Review of a minibinder against acyl carrier protein

The starting design was a helical minibinder of 77 residues that lay against an acidic, largely helical face of acyl carrier protein. The structures here were modelled rather than measured, and every effect on binding is a prediction drawn from them.

Target sequence: MSTIEERVKKIIGEQLGVKQEEVTNNASFVEDLGADSLDTVELVMALEEEFDTEIPDEEAEKITTVQAAIDYINGHQA

Starting design: SARRVVRRLSGESRAVIARVLARYGKRSPVLKMRVLKAYRDFLRKGMIARKRGSEREAEIEFGRFLARIRRIVRAAQ

Computed backbone of the complex, before any changes:
Amino acid sequence: MSTIEERVKKIIGEQLGVKQEEVTNNASFVEDLGADSLDTVELVMALEEEFDTEIPDEEAEKITTVQAAIDYINGHQA
Amino acid sequence: SARRVVRRLSGESRAVIARVLARYGKRSPVLKMRVLKAYRDFLRKGMIARKRGSEREAEIEFGRFLARIRRIVRAAQ
Repeated sequence: MSTIEERVKKIIGEQLGVKQEEVTNNASFVEDLGADSLDTVELVMALEEEFDTEIPDEEAEKITTVQAAIDYINGHQA
Repeated sequence: SARRVVRRLSGESRAVIARVLARYGKRSPVLKMRVLKAYRDFLRKGMIARKRGSEREAEIEFGRFLARIRRIVRAAQ
């Protein structure tokens, strides 16, 4: 049984091909974890699938860091 | 299987977008925005097709994706 934070970080690591130790809460996907624009689209889709939710385009644009992803999922769980 | 077909088509769609962005993306931020939106829209439709077990639906949506990309590129020239 894992927390929301742990599940989000696992997805980020898997999608971006980085070790869990690099997936720190303040890390930027693009600037810190090496993501490009395609990676960030795929990451948002992976989050939608894991948490069975749909992230509107305008909200997805704000999900640029690990913490932002965690915060969104915590605030929008069904 | 629909899962295998969707995985293949998702990889193909990523490759198409990467080539378009490499050729046109720096010169046209509007084009970049539109192709990334098309990619997200296709991935969502692919997920729906996979959940429904529909290989045909996935193939239809991929065809629509390719047509959309062609229109975006043509409009930017």

The binder's second helix supplied most of the interface, covering the target's Leu38, Val41 and Met45 and setting basic side chains beside the surrounding carboxylates. Its first helix contributed Arg14 and Ile17 near target Leu38. Each mutant was made from, and compared with, the best design so far, here called the template.

The first mutant combined Arg40Leu, Gly46Ala and Met47Tyr in the second helix. Arg40 had rested on target Val41 and formed a salt bridge with Asp57, Met47 had lain against target Met45 and Glu49, and Gly46 had no regular partner. The result was a large predicted loss. The mutant could not be placed reliably on the target, and no single substitution could be blamed.

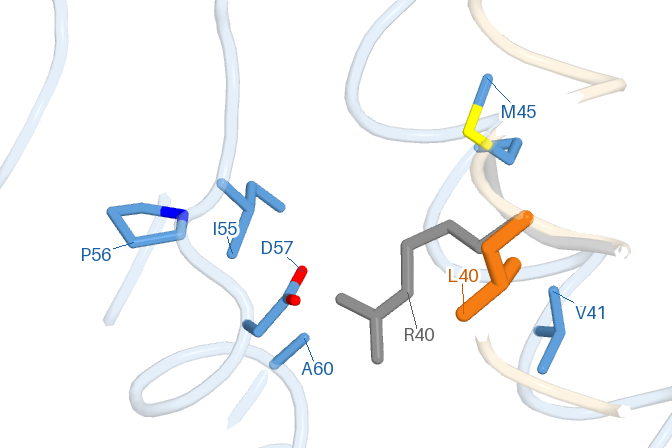
Arg40Leu laid onto the template's pose near target Val41 and Asp57, with the old side chain gray, the new one orange and target residues blue. Dashes in these pictures mark polar contacts in a single prediction; some don't hold up in repeat predictions, and the text doesn't count them.

Arg50Met replaced a second-helix arginine that had paired with target Glu49. The modelled interaction got weaker. Methionine made no lasting contact, which suggested that a long side chain needed a positive charge to be useful there.

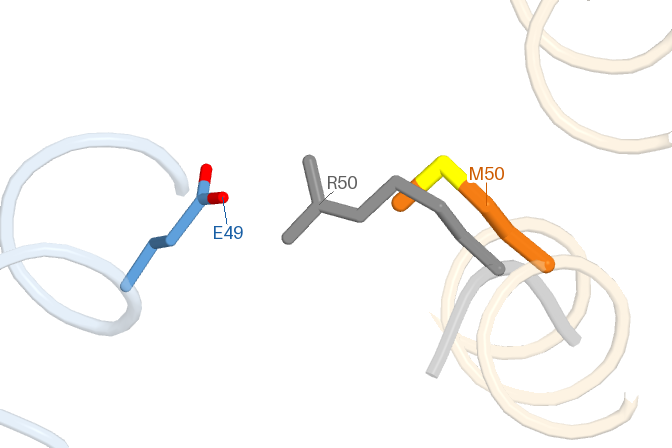
Arg50Met beside target Glu49.

Arg40Leu was next combined with Glu61Thr and Gly63Ala. Arg40 had met target Val41 and Asp57, while the other two sat in the binder's third helix without consistent target contacts. This mutant was expected to be a much weaker binder. Its placement was uncertain, and although suspicion fell on the interface substitution, the effects were not separated.

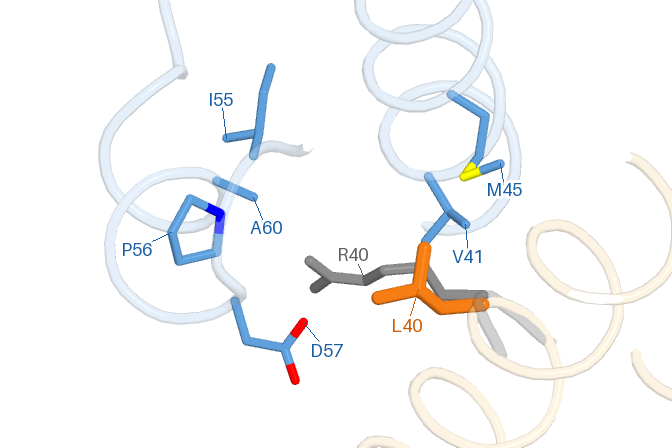
Arg40Leu overlaid on the template's pose, with target Val41, Met45 and Asp57.

Another mutant joined Arg14Met, Leu36Met and Arg40Leu. Arg14 had formed salt bridges with target Asp36, Asp39 and Glu42 while leaning on Leu38; Leu36 had touched target Ser37, and Arg40 target Val41 and Asp57. Predicted binding fell sharply, and no dependable arrangement emerged. Removing two positive charges opposite an acidic surface was a plausible cause.

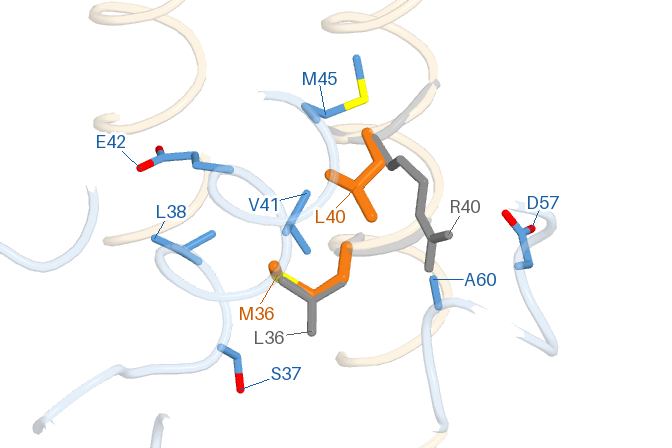
Arg40Leu and Leu36Met on the template's pose, near target Ser37, Val41 and Asp57.

Arg14Asn changed only the first-helix arginine facing target Asp36, Asp39 and Glu42. The modelled interaction became much weaker, with no clear binding position. Asparagine can form hydrogen bonds, but being short and neutral it probably could not engage the cluster of carboxylates.

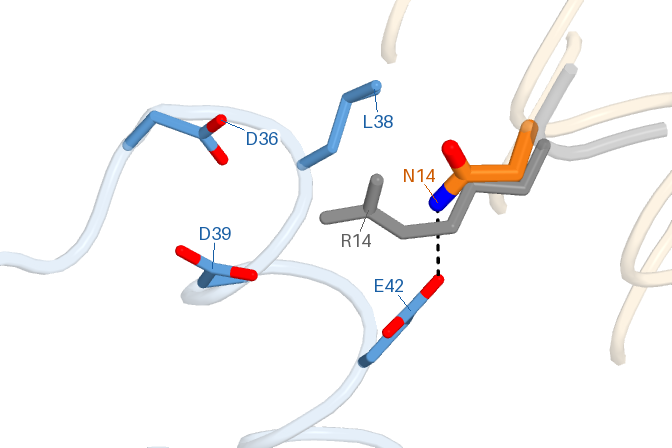
Arg14Asn among target Asp36, Leu38, Asp39 and Glu42.

Arg14Lys put a different basic residue at the same acidic cluster. It brought a large predicted loss and left the binder's position unresolved. Charge alone was apparently insufficient: arginine's broad guanidinium group can donate hydrogen bonds across neighbouring carboxylates in a way that lysine's compact amine cannot easily match.

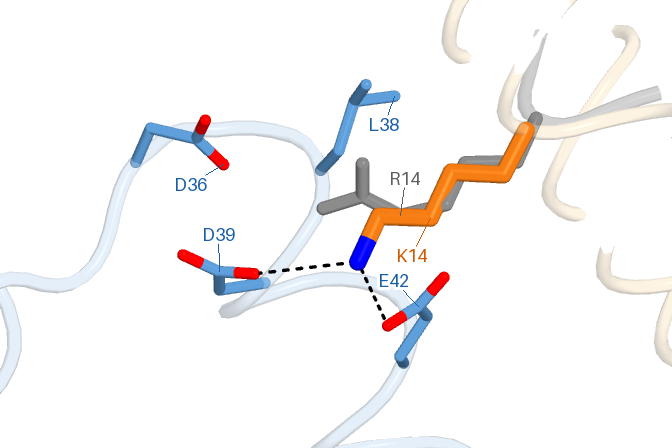
Arg14Lys facing target Asp36, Asp39 and Glu42.

Lys51Arg altered a second-helix residue that had paired with Asp52 in a target loop. Predicted binding was essentially unchanged, and the substitution was not kept. Arginine made the same salt bridge, so either basic group seemed to serve.

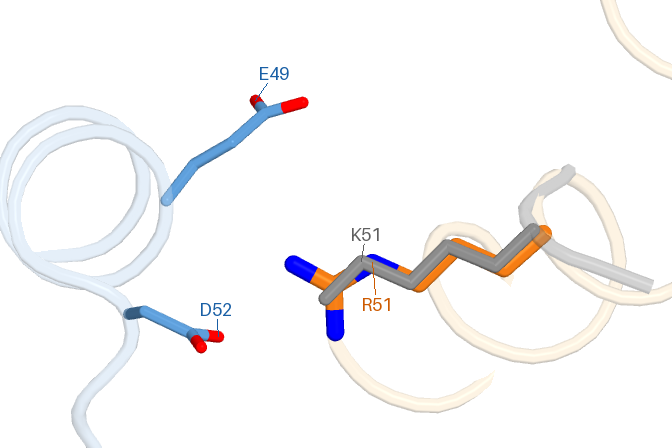
Lys51Arg near target Glu49 and Asp52.

Arg14Val, Tyr39Phe and Arg50Tyr came together. Arg14 had held the acidic cluster and Arg50 target Glu49, while Tyr39 had nestled against target Leu38, Val41 and Glu42, hydrogen bonding to the last. The mutant was expected to be a far weaker binder and had no reliable docking position. Each substitution removed a partner for a carboxylate, so the value of the Tyr39 hydroxyl itself remained unknown.

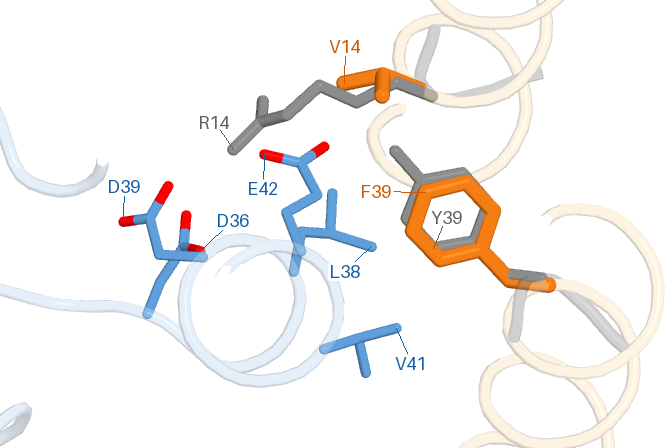
Arg14Val and Tyr39Phe superimposed on the template's pose, with target Asp36, Leu38, Asp39, Val41 and Glu42.

The next mutant carried Lys32Gln, Arg40Leu and Arg44Lys, all in the second helix. Lys32 had hydrogen bonded to target Ser37, and Arg40 had contacted Val41 and Asp57. Arg44 had lain across target Met45, paired with Glu48 and hydrogen bonded to the backbone of Ile55. The predicted loss was large. No trustworthy complex was obtained, and the cost may have been spread over several polar contacts.

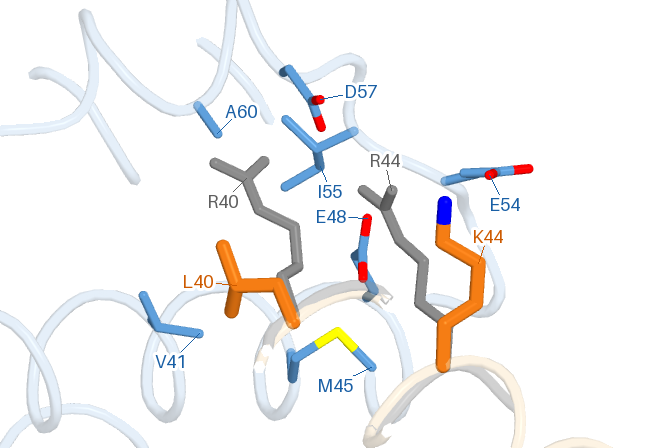
Arg40Leu and Arg44Lys on the template's pose, beside target Val41, Met45, Glu48, Ile55 and Asp57.

Leu43Gln changed a second-helix leucine that had sat against target Met45. The modelled interaction got far weaker, and the binder lacked a convincing position. A polar amide was probably a poor partner for methionine, since burying it would cost hydrogen bonds to water.

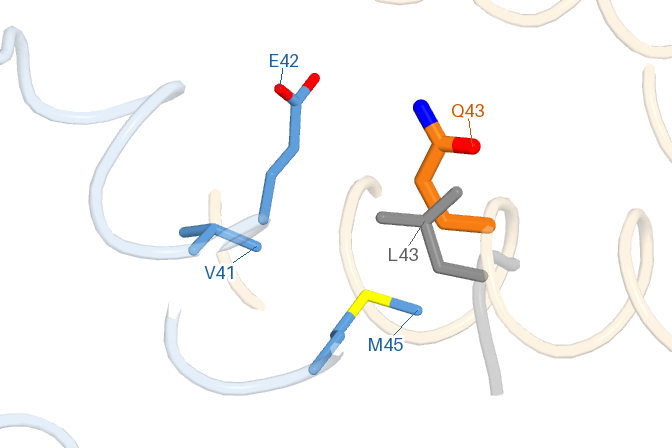
Leu43Gln with target Val41, Glu42 and Met45.

Lys37His replaced a second-helix lysine that had formed a salt bridge with target Asp57. The mutant was expected to be a weaker binder, and its placement was doubtful. Histidine, shorter and mostly uncharged at neutral pH, presumably could not maintain that pairing.

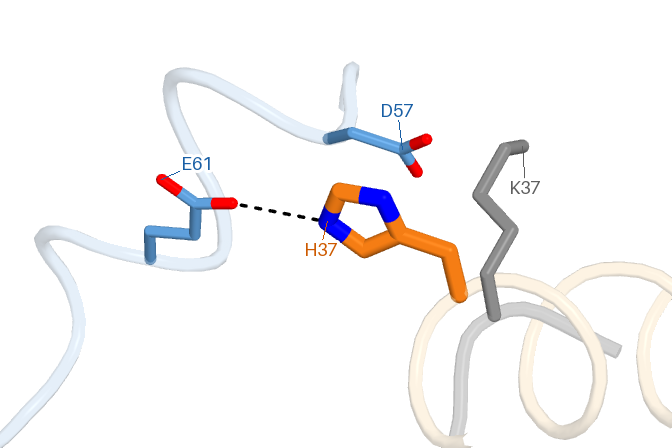
Lys37His near target Asp57 and Glu61.

Arg14Phe set an aromatic ring where arginine had touched target Leu38 and the acidic cluster. A large predicted loss followed, without a well-defined complex. A ring might suit the leucine, but it offered no counter-charge, suggesting that the salt bridges were the important part of this position.

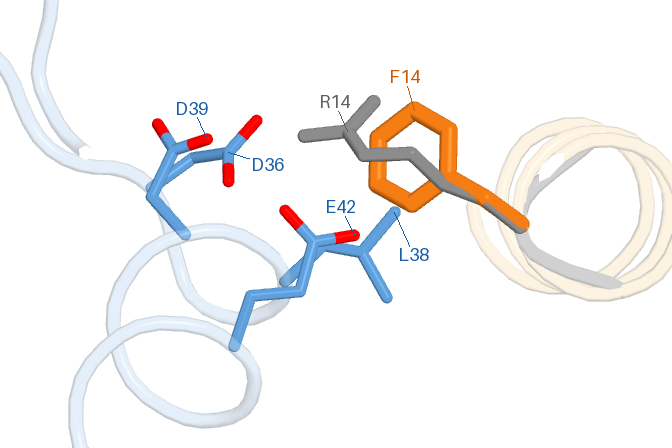
Arg14Phe laid onto the template's pose among target Asp36, Leu38, Asp39 and Glu42.

Arg40Leu was then made alone, replacing the side chain that met target Val41 and Asp57. The modelled interaction became much weaker, and the binder could not be positioned with confidence. In the starting design, which was still the template, leucine apparently did not make up for the lost salt bridge. This could also have accounted for the earlier combinations containing it.

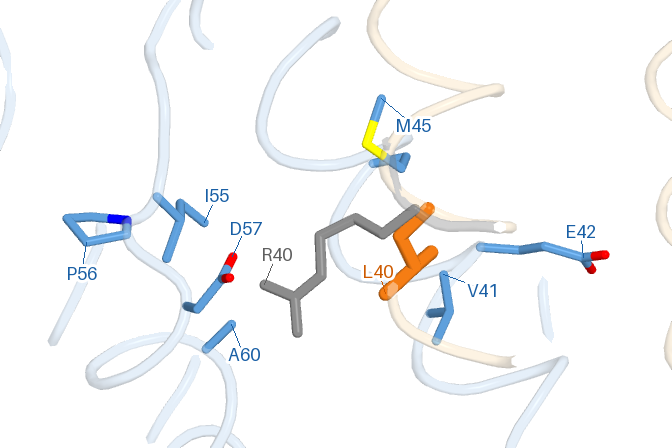
Arg40Leu placed on the template's pose, near target Val41, Met45, Ile55 and Asp57.

Ile17Ala, Met47Tyr and Ile69Met changed one residue in each helix. Ile17 had touched target Leu38, Met47 had covered target Met45 and Glu49, and Ile69 had no persistent target contact. The mutant was expected to be a stronger binder and became the template. Ala17 and Tyr47 kept their predecessors' partners, and Met69 stayed out of the interface. Binder Leu21 and Leu36 now reached target Leu38, and Leu43 reached target Glu42. The smaller alanine may have let the helices settle closer, or the tyrosine ring may have covered Met45 better, but none of the substitutions was tested alone.

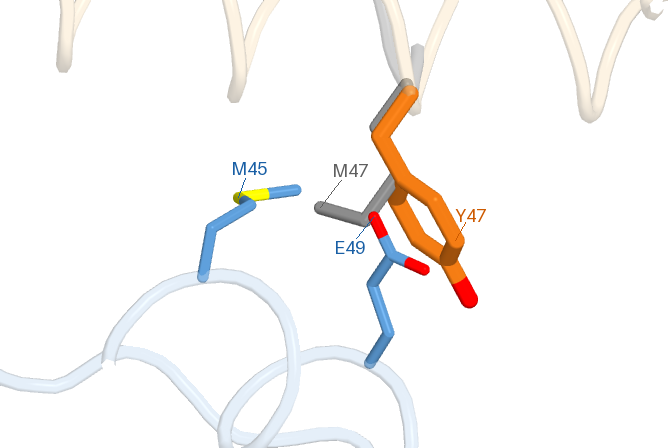
Met47Tyr against target Met45 and Glu49.

Met33Arg changed a second-helix residue that had no regular contact with the target. It gave a predicted gain and was carried forward. The arginine only grazed target Glu61, so direct contact explained little; a broader electrostatic attraction to the acidic surface was a likely contributor.

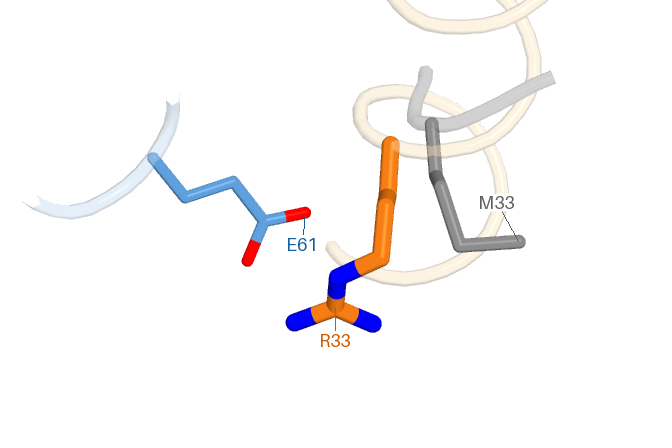
Met33Arg beside target Glu61.

Leu43Val shortened a side chain that by then lay against target Glu42 and Met45. The modelled interaction got much weaker. Valine still touched Met45 but no longer Glu42, and binder Tyr39 also lost its packing against Glu42. The shorter, beta-branched residue, also less favorable in a helix, probably loosened the centre of the interface.

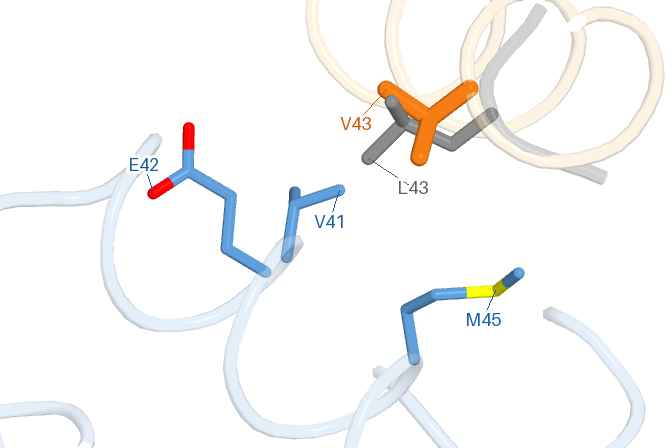
Leu43Val near target Val41, Glu42 and Met45.

Arg40Leu was made on the template carrying Ala17, Arg33, Tyr47 and Met69. Here Arg40 had touched target Val41, paired with Glu48 and Asp57, and hydrogen bonded to the Ile55 backbone. The outcome was a predicted gain, and this mutant became the template. Leucine settled against target Val41 and Val44, while binder Ala17 eased away from target Leu38.

The same substitution had thus gone from a large predicted loss to a gain as its surroundings changed. Perhaps the added packing and charge now held the binder in place without Arg40, letting leucine exploit the nonpolar valines while binder Arg44 served target Glu48, Asp57 and Ile55. Which earlier substitution allowed this was not established.

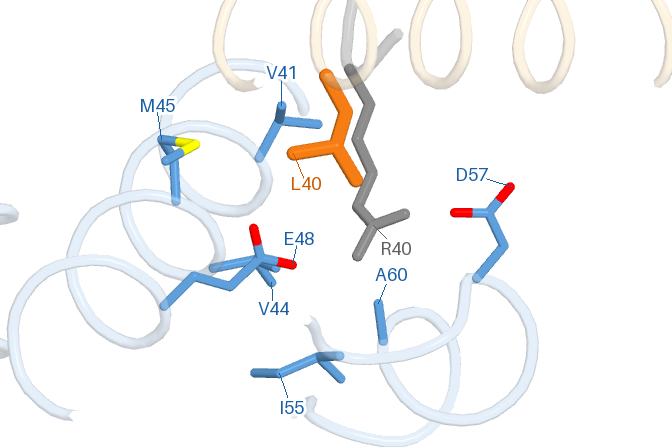
Arg40Leu with target Val41, Val44, Glu48, Ile55 and Asp57.

Leu43Phe enlarged the residue lying against target Glu42 and Met45. The mutant was expected to be a much weaker binder, and no reliable complex was found. The rigid ring was probably too bulky; together with glutamine and valine, it pointed to a site sensitive to both shape and polarity.

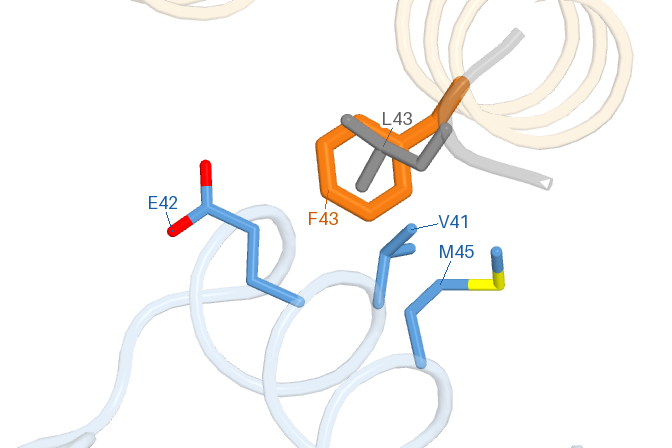
Leu43Phe beside target Val41, Glu42 and Met45.

Ala17Tyr, Leu43Met and Arg44Thr were introduced together. Ala17 had only brushed target Leu38, and Leu43 had met target Glu42 and Met45. Arg44 had rested on target Met45, formed salt bridges with Glu48, Glu54 and Asp57, and bonded to the Ile55 backbone. There was a large predicted loss, with the binder's position left uncertain. Threonine was unlikely to sustain the arginine's network, though crowding by tyrosine or a poorer fit of methionine could also have contributed.

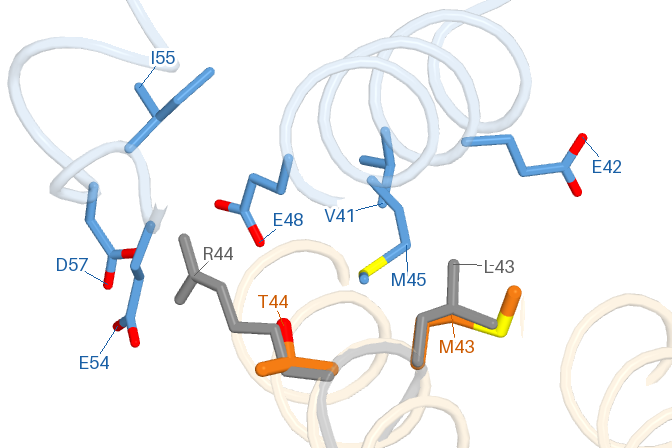
Arg44Thr and Leu43Met overlaid on the template's pose, with target Glu42, Met45, Glu48, Glu54 and Asp57.

The best design overall carried Ile17Ala, Met33Arg, Arg40Leu, Met47Tyr and Ile69Met. It was expected to be a far stronger binder than the starting design, and its interface was modelled with confidence.

Final design: SARRVVRRLSGESRAVAARVLARYGKRSPVLKRRVLKAYLDFLRKGYIARKRGSEREAEIEFGRFLARMRRIVRAAQ

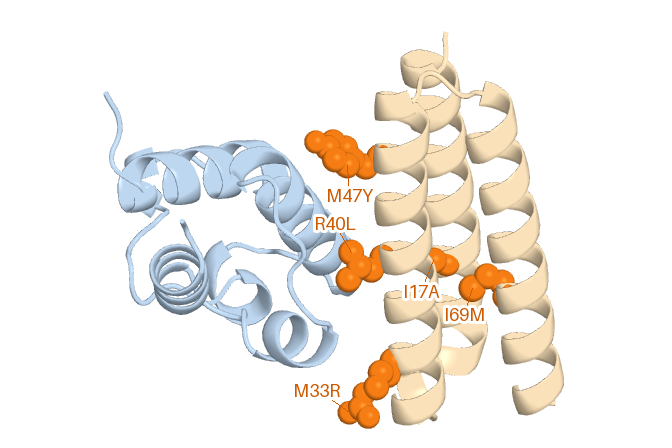
The whole final complex, with the target pale blue, the binder pale orange and side chains that differ from the start shown as orange spheres.

The predictions favored a nonpolar strip bordered by positive charge. In the strip, binder Leu21, Leu36, Tyr39, Leu40, Leu43 and Tyr47 covered the target's Leu38, Val41, Val44 and Met45. Position 43 preferred leucine to a polar, shorter or aromatic replacement. Leucine at position 40 was favored only after other substitutions were in place, so a change rejected on one template could merit another try on the next.

Around the strip, the models favored Arg14 at target Asp36, Asp39 and Glu42, where even lysine was no substitute. They also favored Lys37 at target Asp57, Arg50 at target Glu49, and Arg33, which formed a salt bridge with target Glu61 in the final complex. Arg44 linked target Glu48, Glu54 and Asp57, although it was never changed alone, and position 51 accepted either lysine or arginine. The predicted changes to avoid were replacing Arg14, altering the shape or polarity of Leu43, and giving up a salt bridge without new packing to compensate.